Tuning a nanobody against a TrmH family RNA methyltransferase

The target is a TrmH family RNA methyltransferase from Pectinatus: MPIITSPDNIQLKQAVSLKQKKFRDQKQLFLIEGIRLIETASSAAEIKECFYTAEALTNERCAVLINTLQDKGCRMYEVSNKLFAKLADTDSPQGIIAVVDKKHFSLADFPKNDHPPVYVILDQLQDPGNVGTIIRTAEASGVDGIIAMRGTVDIYSPKVIRATMGAVFFLPIVDKVTSVELHNFITENNINVFATVLSSTATPCFAVNYKQPSAVILGNEGKGISAETQELADTCIYIPMYGKSESLNASSAAAMVMYEIMRQRHFN

The starting nanobody, numbered sequentially rather than by an antibody scheme: QLQLVESGGGLVQAGGSMRLSCAASGTLSPFGMGWHRQAPGKQRELVAKISSTYIRYDDSVKGRFTISRDNTKNTVYLQMNSLKVEDTAVYYCAAQVRSLNLLQYWGQGTQVTVSS

The two are predicted to dock like this:
Amino acid sequence: MPIITSPDNIQLKQAVSLKQKKFRDQKQLFLIEGIRLIETASSAAEIKECFYTAEALTNERCAVLINTLQDKGCRMYEVSNKLFAKLADTDSPQGIIAVVDKKHFSLADFPKNDHPPVYVILDQLQDPGNVGTIIRTAEASGVDGIIAMRGTVDIYSPKVIRATMGAVFFLPIVDKVTSVELHNFITENNINVFATVLSSTATPCFAVNYKQPSAVILGNEGKGISAETQELADTCIYIPMYGKSESLNASSAAAMVMYEIMRQRHFN
Amino acid sequence: QLQLVESGGGLVQAGGSMRLSCAASGTLSPFGMGWHRQAPGKQRELVAKISSTYIRYDDSVKGRFTISRDNTKNTVYLQMNSLKVEDTAVYYCAAQVRSLNLLQYWGQGTQVTVSS
């Protein structure tokens, strides 16, 4: 396999450009880093290109992965450690990064299952760790999809993707959703919309019915739910707190609400 | 703050009609108002909602119920036609107010009973 030694190599420059949202959007491609994440993607997504270091081949698991990707027709490029650092987003990289097709997905493409759907609506959340953790939790809980409103942090940024721990490949995600698109979707599918708020004048999150088609809105950590998205909420819910803290981290709050939804659906 | 006063409930025969109204008063101006209902032994559920931008109905009442709002009076109305026994519930007015977080206020509820 050819070794890339020039920073001017076309394939390398194109891959490095995917660290920027503009080029991820234009090309409908994103980067994934690390052995475990790429192994997960190899069974669930189309991997276009893979860049690796000579050191990565000394890891038996990574060497098996590289051979698997070659057998699937993935374009494989060995790069120097210096050039690999331009691609990497982590401080101690494992020496393997892949370019993956962004799955094209609209609200109409959400699966039609034999159960009432549950969606999580991300309204302008900005912290990559929170968003990635919410996606991971949603996938594990059996949520049917993520709806990321326009203005939410880029789901396909390296930091968000890494924080999902591979869940991004199994959970349907629609991003850049407008309030009009969301309104049409909830109306056409009779989805009950619950806004997670801090006020105890709202309804406790356990005191509403989640057994029908449901969506839960999570708002910006500082600014709350946007005015346009507030228009779509049917019921405000809150998490009762009995300590001195007035609020929870967004991913913790999301986990508690998702747990209660699935408790109602799987327990009586 | 915001106070919601419902009126118009009562007893009606199946197939009949009834109109509920809810007036919002106080220092806050709600951007959205609506109706929820709670049947005995059940949880509260959305019936209909109206805001400046959107109108929404639960499927169980679509085509039978009509929500309308007088924004100058901050009053919401629910016209209920072709009533069924399963529409029997306490009907609660709800109002939504913009703040740093979304706030929701409730009325005291009005009983609607549909006899067969």

All structures here are computed, so every effect on binding is a prediction, not a measurement.

The starting nanobody serves as the reference, and the first design makes the change T53V in its CDR2, where the threonine only grazes target E231. The change is predicted to be neutral and is not kept. The valine brushes target H183 and E231. Elsewhere, binder H36 meets target T235 and binder R44 pairs its backbone with target A207 and N209, while binder S51 loses its hydrogen bond to E231. The gains and the loss may offset each other.

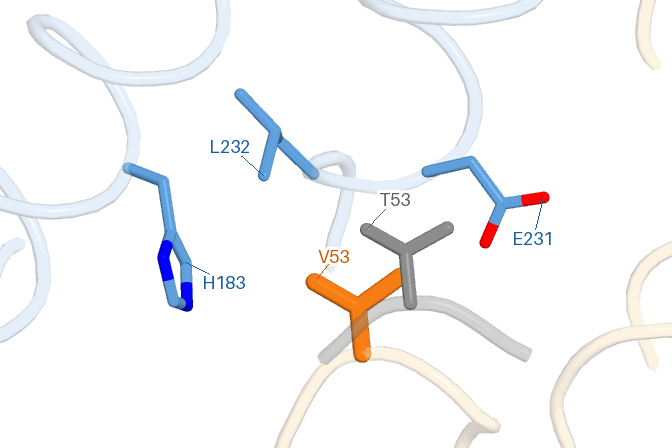
T53V beside target H183, E231 and L232, with the old side chain in gray, the new one in orange and target residues in blue. Dashes in these pictures mark polar contacts in a single prediction; some don't hold up in repeat predictions, and the text doesn't count them.

R56Y replaces a CDR2 arginine that forms a salt bridge with target D234 and a hydrogen bond to the backbone of target I191. This is predicted to destabilize the complex severely, so the reference stands. The nanobody can no longer be placed reliably, plausibly because tyrosine cannot supply the positive charge that suits D234.

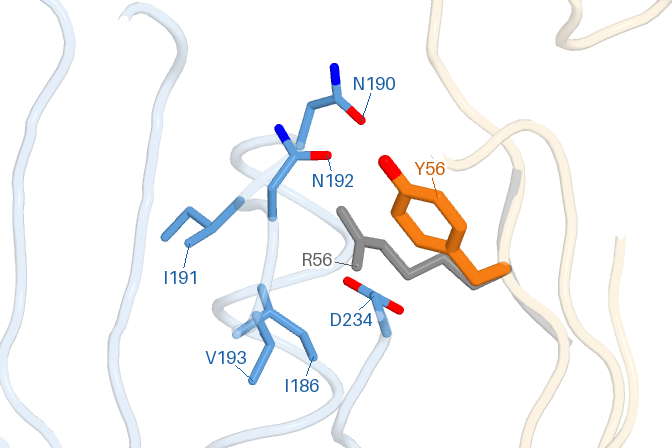
R56Y overlaid on the reference pose, near target I191, N192 and D234.

In CDR3, Q104V alters a glutamine that rests against target T235 and C236 and hydrogen-bonds to the C236 backbone. The change is predicted to be deleterious and is dropped. Valine contacts target A202 and C236, and its backbone bonds to target T201, but its nonpolar side chain cannot reproduce the glutamine's hydrogen bond. That loss is a likely cause.

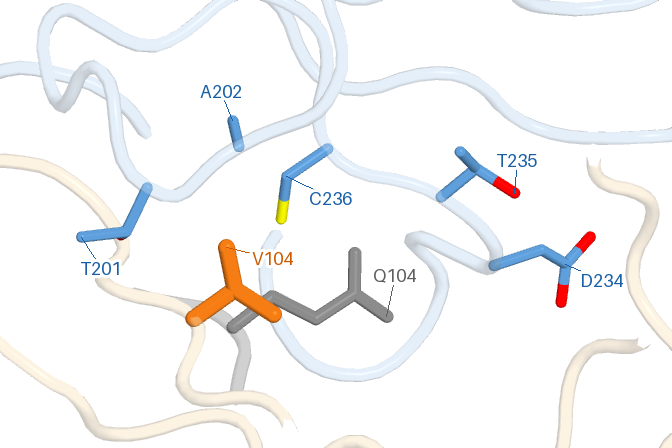
Q104V among target T201, A202, T235 and C236.

S52H puts a ring in place of a CDR2 serine that has only slight contact with target E231. The predicted effect is neutral, and the serine stays. The histidine finds no lasting partner, which suggests that its extra bulk adds little. Binder R44 gains a backbone bond with target A207, while binder S51 loses its bond to E231.

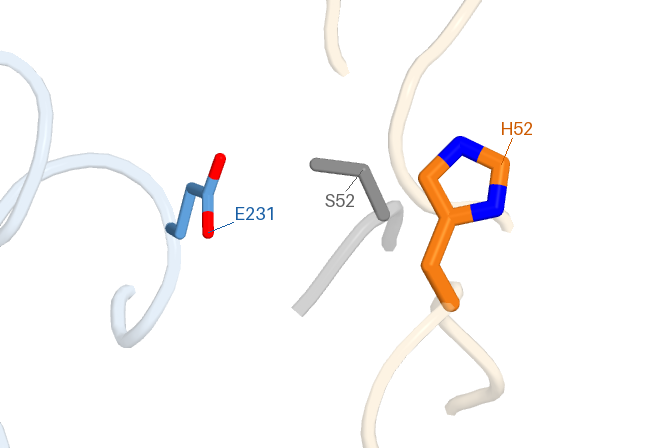
S52H and target E231.

The next design combines Y54R with R56Y in CDR2. In the reference, Y54 lies against target H183, E231 and L232, while R56 engages target I191 and D234. Together the changes are predicted to stabilize the complex, and this design becomes the reference.

R54 takes over the salt bridge to D234 and the bond to the I191 backbone, and also contacts target I186. Y56 lies along target N190, I191 and N192. The framework contacts of binder H36 and R44 appear again, while binder K49 and S51 lose their hydrogen bonds to E231. Since R56Y alone is predicted to be so damaging, the likely lesson is that this patch needs an arginine, which either position can deliver.

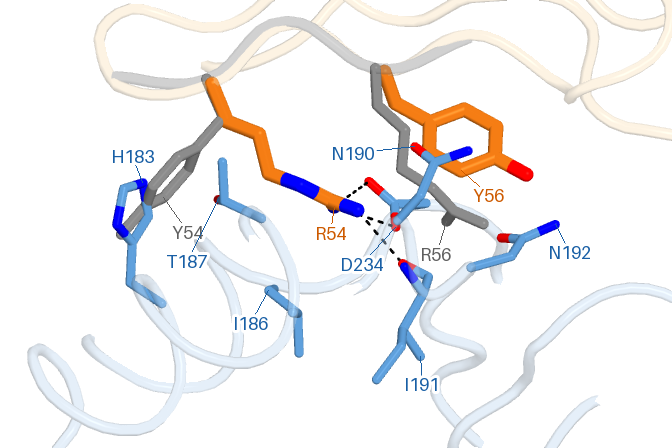
Y54R and R56Y near target I186, N190, I191, N192 and D234, with the old binder superimposed on the new pose.

T53V is now tried on this reference, in which the backbone of T53 hydrogen-bonds to target H183. Here it is predicted to be beneficial, and it is carried forward. Valine keeps the backbone bond and settles against target E231. Binder R54 adds close packing with target D234, although binder L46 loses contact with target N192. The rearranged CDR2 probably holds position 53 where a nonpolar side chain is useful, so a change's effect can depend on its neighbors.

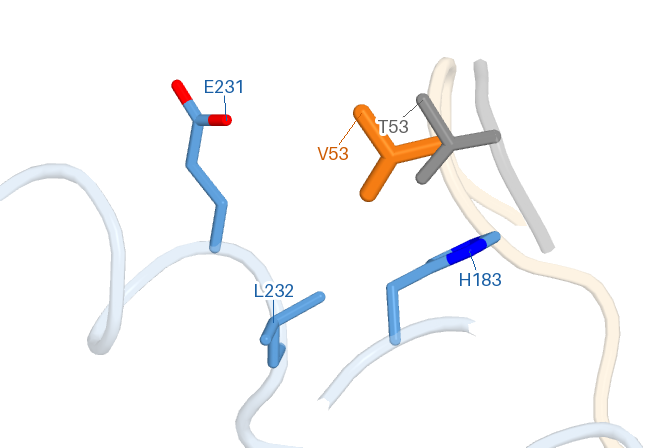
T53V with target H183, E231 and L232.

L103V shortens a CDR3 leucine that just reaches target S199. It is predicted to be strongly deleterious, and the leucine is retained. No dependable binding pose emerges, which so faint a contact does not explain. Perhaps the leucine supports the shape of CDR3.

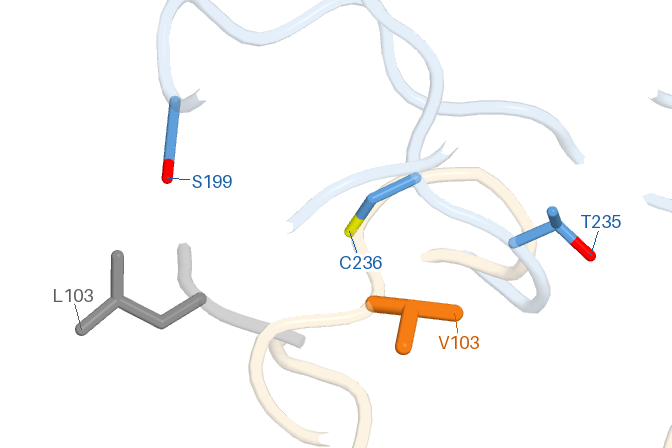
L103V overlaid on the reference pose, near target S199, T235 and C236.

K49Y changes a CDR2 lysine that hydrogen-bonds to the backbone of target A233 and lies against target D234, forming a salt bridge. A large destabilization is predicted, leaving the reference as it is. The model cannot settle on a placement for this design. Tyrosine removes a charge next to D234, and its rigid ring may also fit poorly where a flexible chain sat.

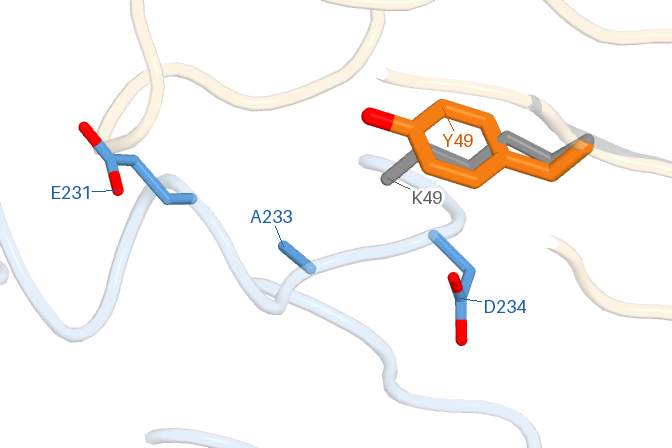
K49Y superimposed on the reference pose, with target E231, A233 and D234.

R54V puts a small hydrophobic residue in place of the CDR2 arginine that contacts target I186, the I191 backbone and D234. The change is predicted to destabilize the complex greatly and is discarded. The binding pose becomes uncertain, presumably because valine lacks the arginine's reach, charge and hydrogen-bond donors.

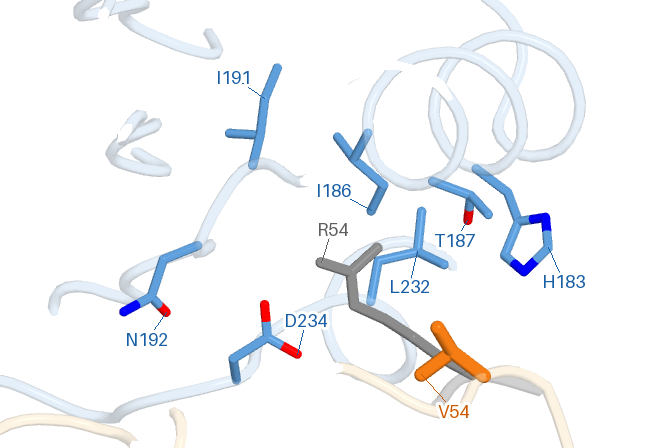
R54V overlaid on the reference pose, near target I186, I191 and D234.

R54N offers the same target residues a polar amide instead. This too is predicted to be strongly deleterious, so R54 remains. Again there is no reliable pose. Asparagine can donate hydrogen bonds but is short and uncharged, so the two replacements together suggest that the position needs length, positive charge or both.

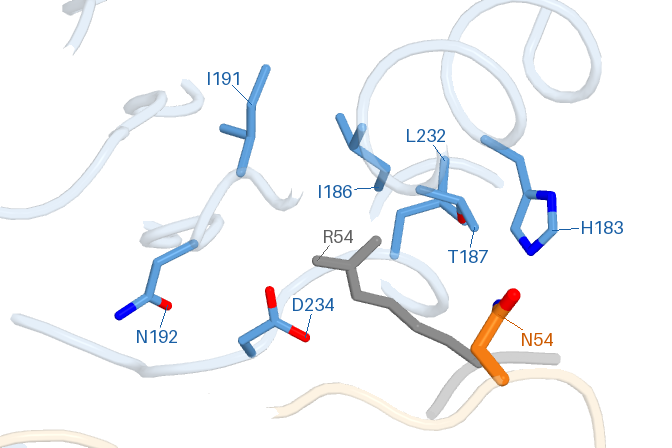
R54N superimposed on the reference pose, near target I186, I191 and D234.

L100A trims a CDR3 leucine that has no persistent contact with the target. The change is predicted to stabilize the complex, making this design the new reference. Alanine makes no lasting contact either, so the interface does not account for the gain. An indirect effect on the loop is possible.

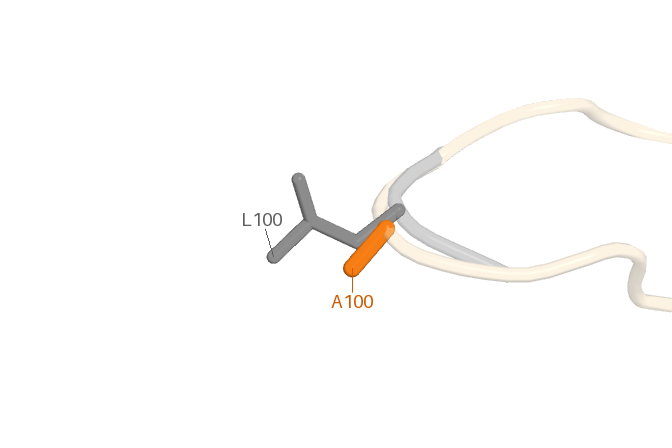
L100A, with no target residue near enough to be shown.

Y57R alters a CDR2 residue that hydrogen-bonds to target N190 through its own backbone. It is predicted to be neutral and is not adopted. Arginine preserves the bond, and the position is probably tolerant because that contact does not involve the side chain.

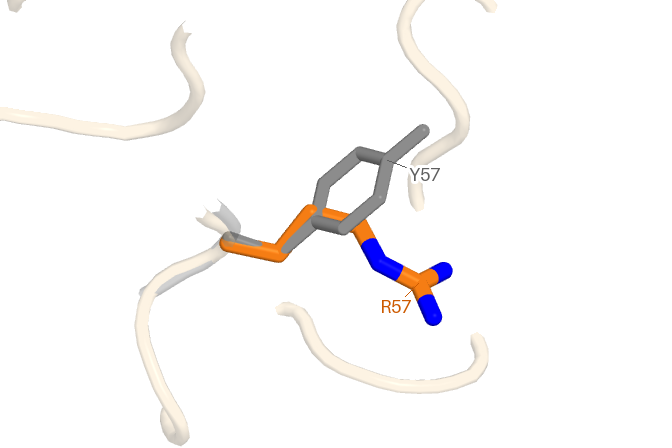
Y57R, with no target residue within drawing range.

Another design pairs Y56F in CDR2 with N101F in CDR3. Y56 lies along target N190, I191 and N192, whereas N101 only skims target Q230. The pair is predicted to be deleterious, and neither change is kept. F56 still meets N190 and N192 but loses I191, and F101 remains at the edge of Q230. The missing tyrosine hydroxyl may matter, but the effects of the two changes cannot be separated.

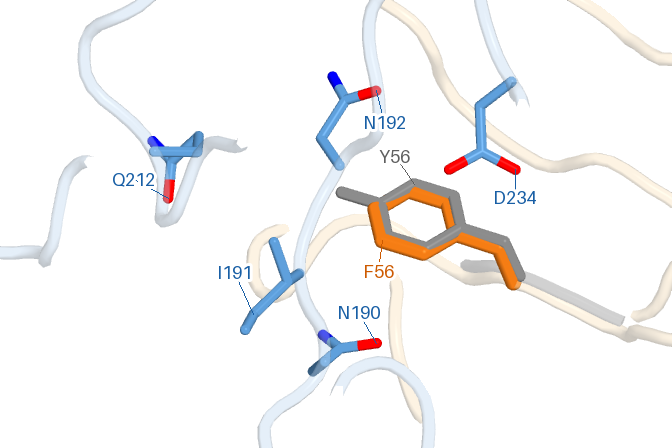
Y56F beside target N190, I191 and N192.

D58K and L102Y are also made together. D58, in CDR2, lightly touches target Q212, and L102, in CDR3, nestles against target Q230 and C236. The combination is predicted to destabilize the complex sharply, and the reference is unchanged. With no trustworthy pose, the cause remains open: the larger ring may crowd the leucine's site, the charge reversal may be unfavorable, or both.

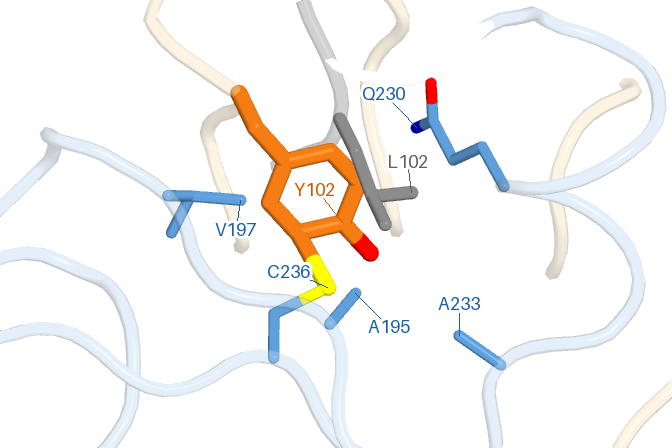
L102Y overlaid on the reference pose, among target A195, V197, Q230, A233 and C236.

In CDR1, F31R replaces a phenylalanine that leans on target E231. The change is predicted to be deleterious and is set aside. Yet the arginine forms a salt bridge with E231, and binder R98 gains contact with target A227. Since R98 already pairs with E231 in the reference, another charge may not repay the cost of shedding water and giving up the ring's packing.

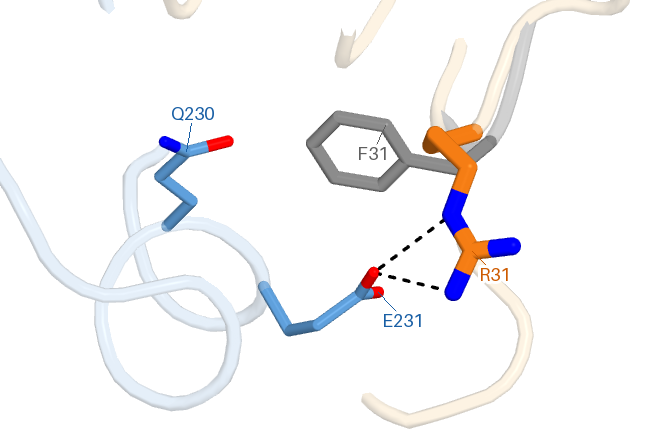
F31R next to target Q230 and E231.

Q96M changes a CDR3 glutamine that hydrogen-bonds to the backbone of target A233 and D234. It is predicted to leave the complex about as stable as before, and the glutamine stays. Methionine fits against target A233 and C236, while binder V53 and R54 lose packing with target E231 and D234, respectively. The new nonpolar contact seems roughly to make up for what is lost.

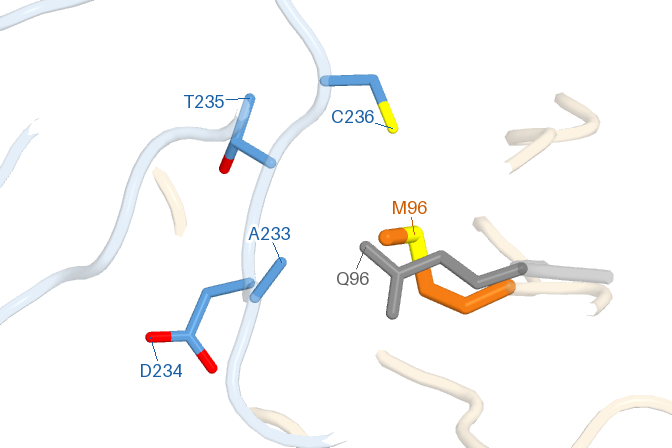
Q96M with target A233, D234, T235 and C236.

The best design overall carries T53V, Y54R, R56Y and L100A, which together are predicted to stabilize the complex greatly relative to the start.

Its sequence is: QLQLVESGGGLVQAGGSMRLSCAASGTLSPFGMGWHRQAPGKQRELVAKISSVRIYYDDSVKGRFTISRDNTKNTVYLQMNSLKVEDTAVYYCAAQVRSANLLQYWGQGTQVTVSS

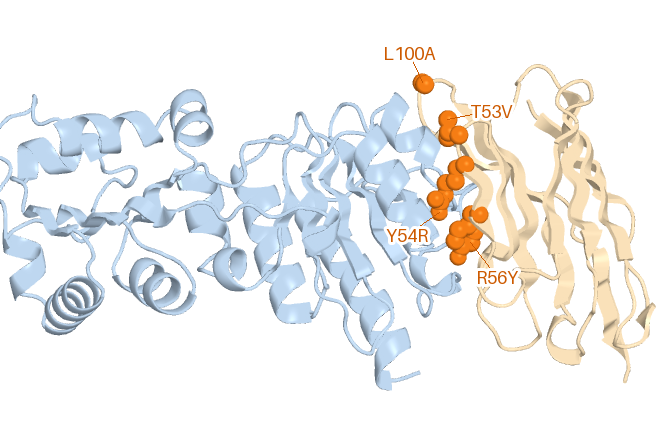
The final complex, with the target in pale blue, the binder in pale orange and the side chains that differ from the start as orange spheres.

Above all, the predictions favor long, positively charged side chains around target D234. Binder K49 and R54 supply them and also bond to the target backbone at A233 and I191. With the arginine at 54, the binder is best served by valine at 53, against target E231, and tyrosine at 56, along target N190 to N192. In the other loops, the favored design keeps the ring of F31 and the charge of R98 at target E231, the aliphatic L102 against target Q230 and C236, and the amide of Q104 at the C236 backbone. Framework Q43, R44 and E45 extend the interface over target A207 to N209.

Binder positions 52, 57 and 96 tolerate the replacements tried, while alanine is preferred to leucine at 100 and leucine to valine at 103, despite little or no target contact. The predictions argue against removing a positive charge from beside target D234, trading binder Q104 for a short nonpolar residue, combining D58K with L102Y, or giving up the ring of binder F31 for an extra salt bridge.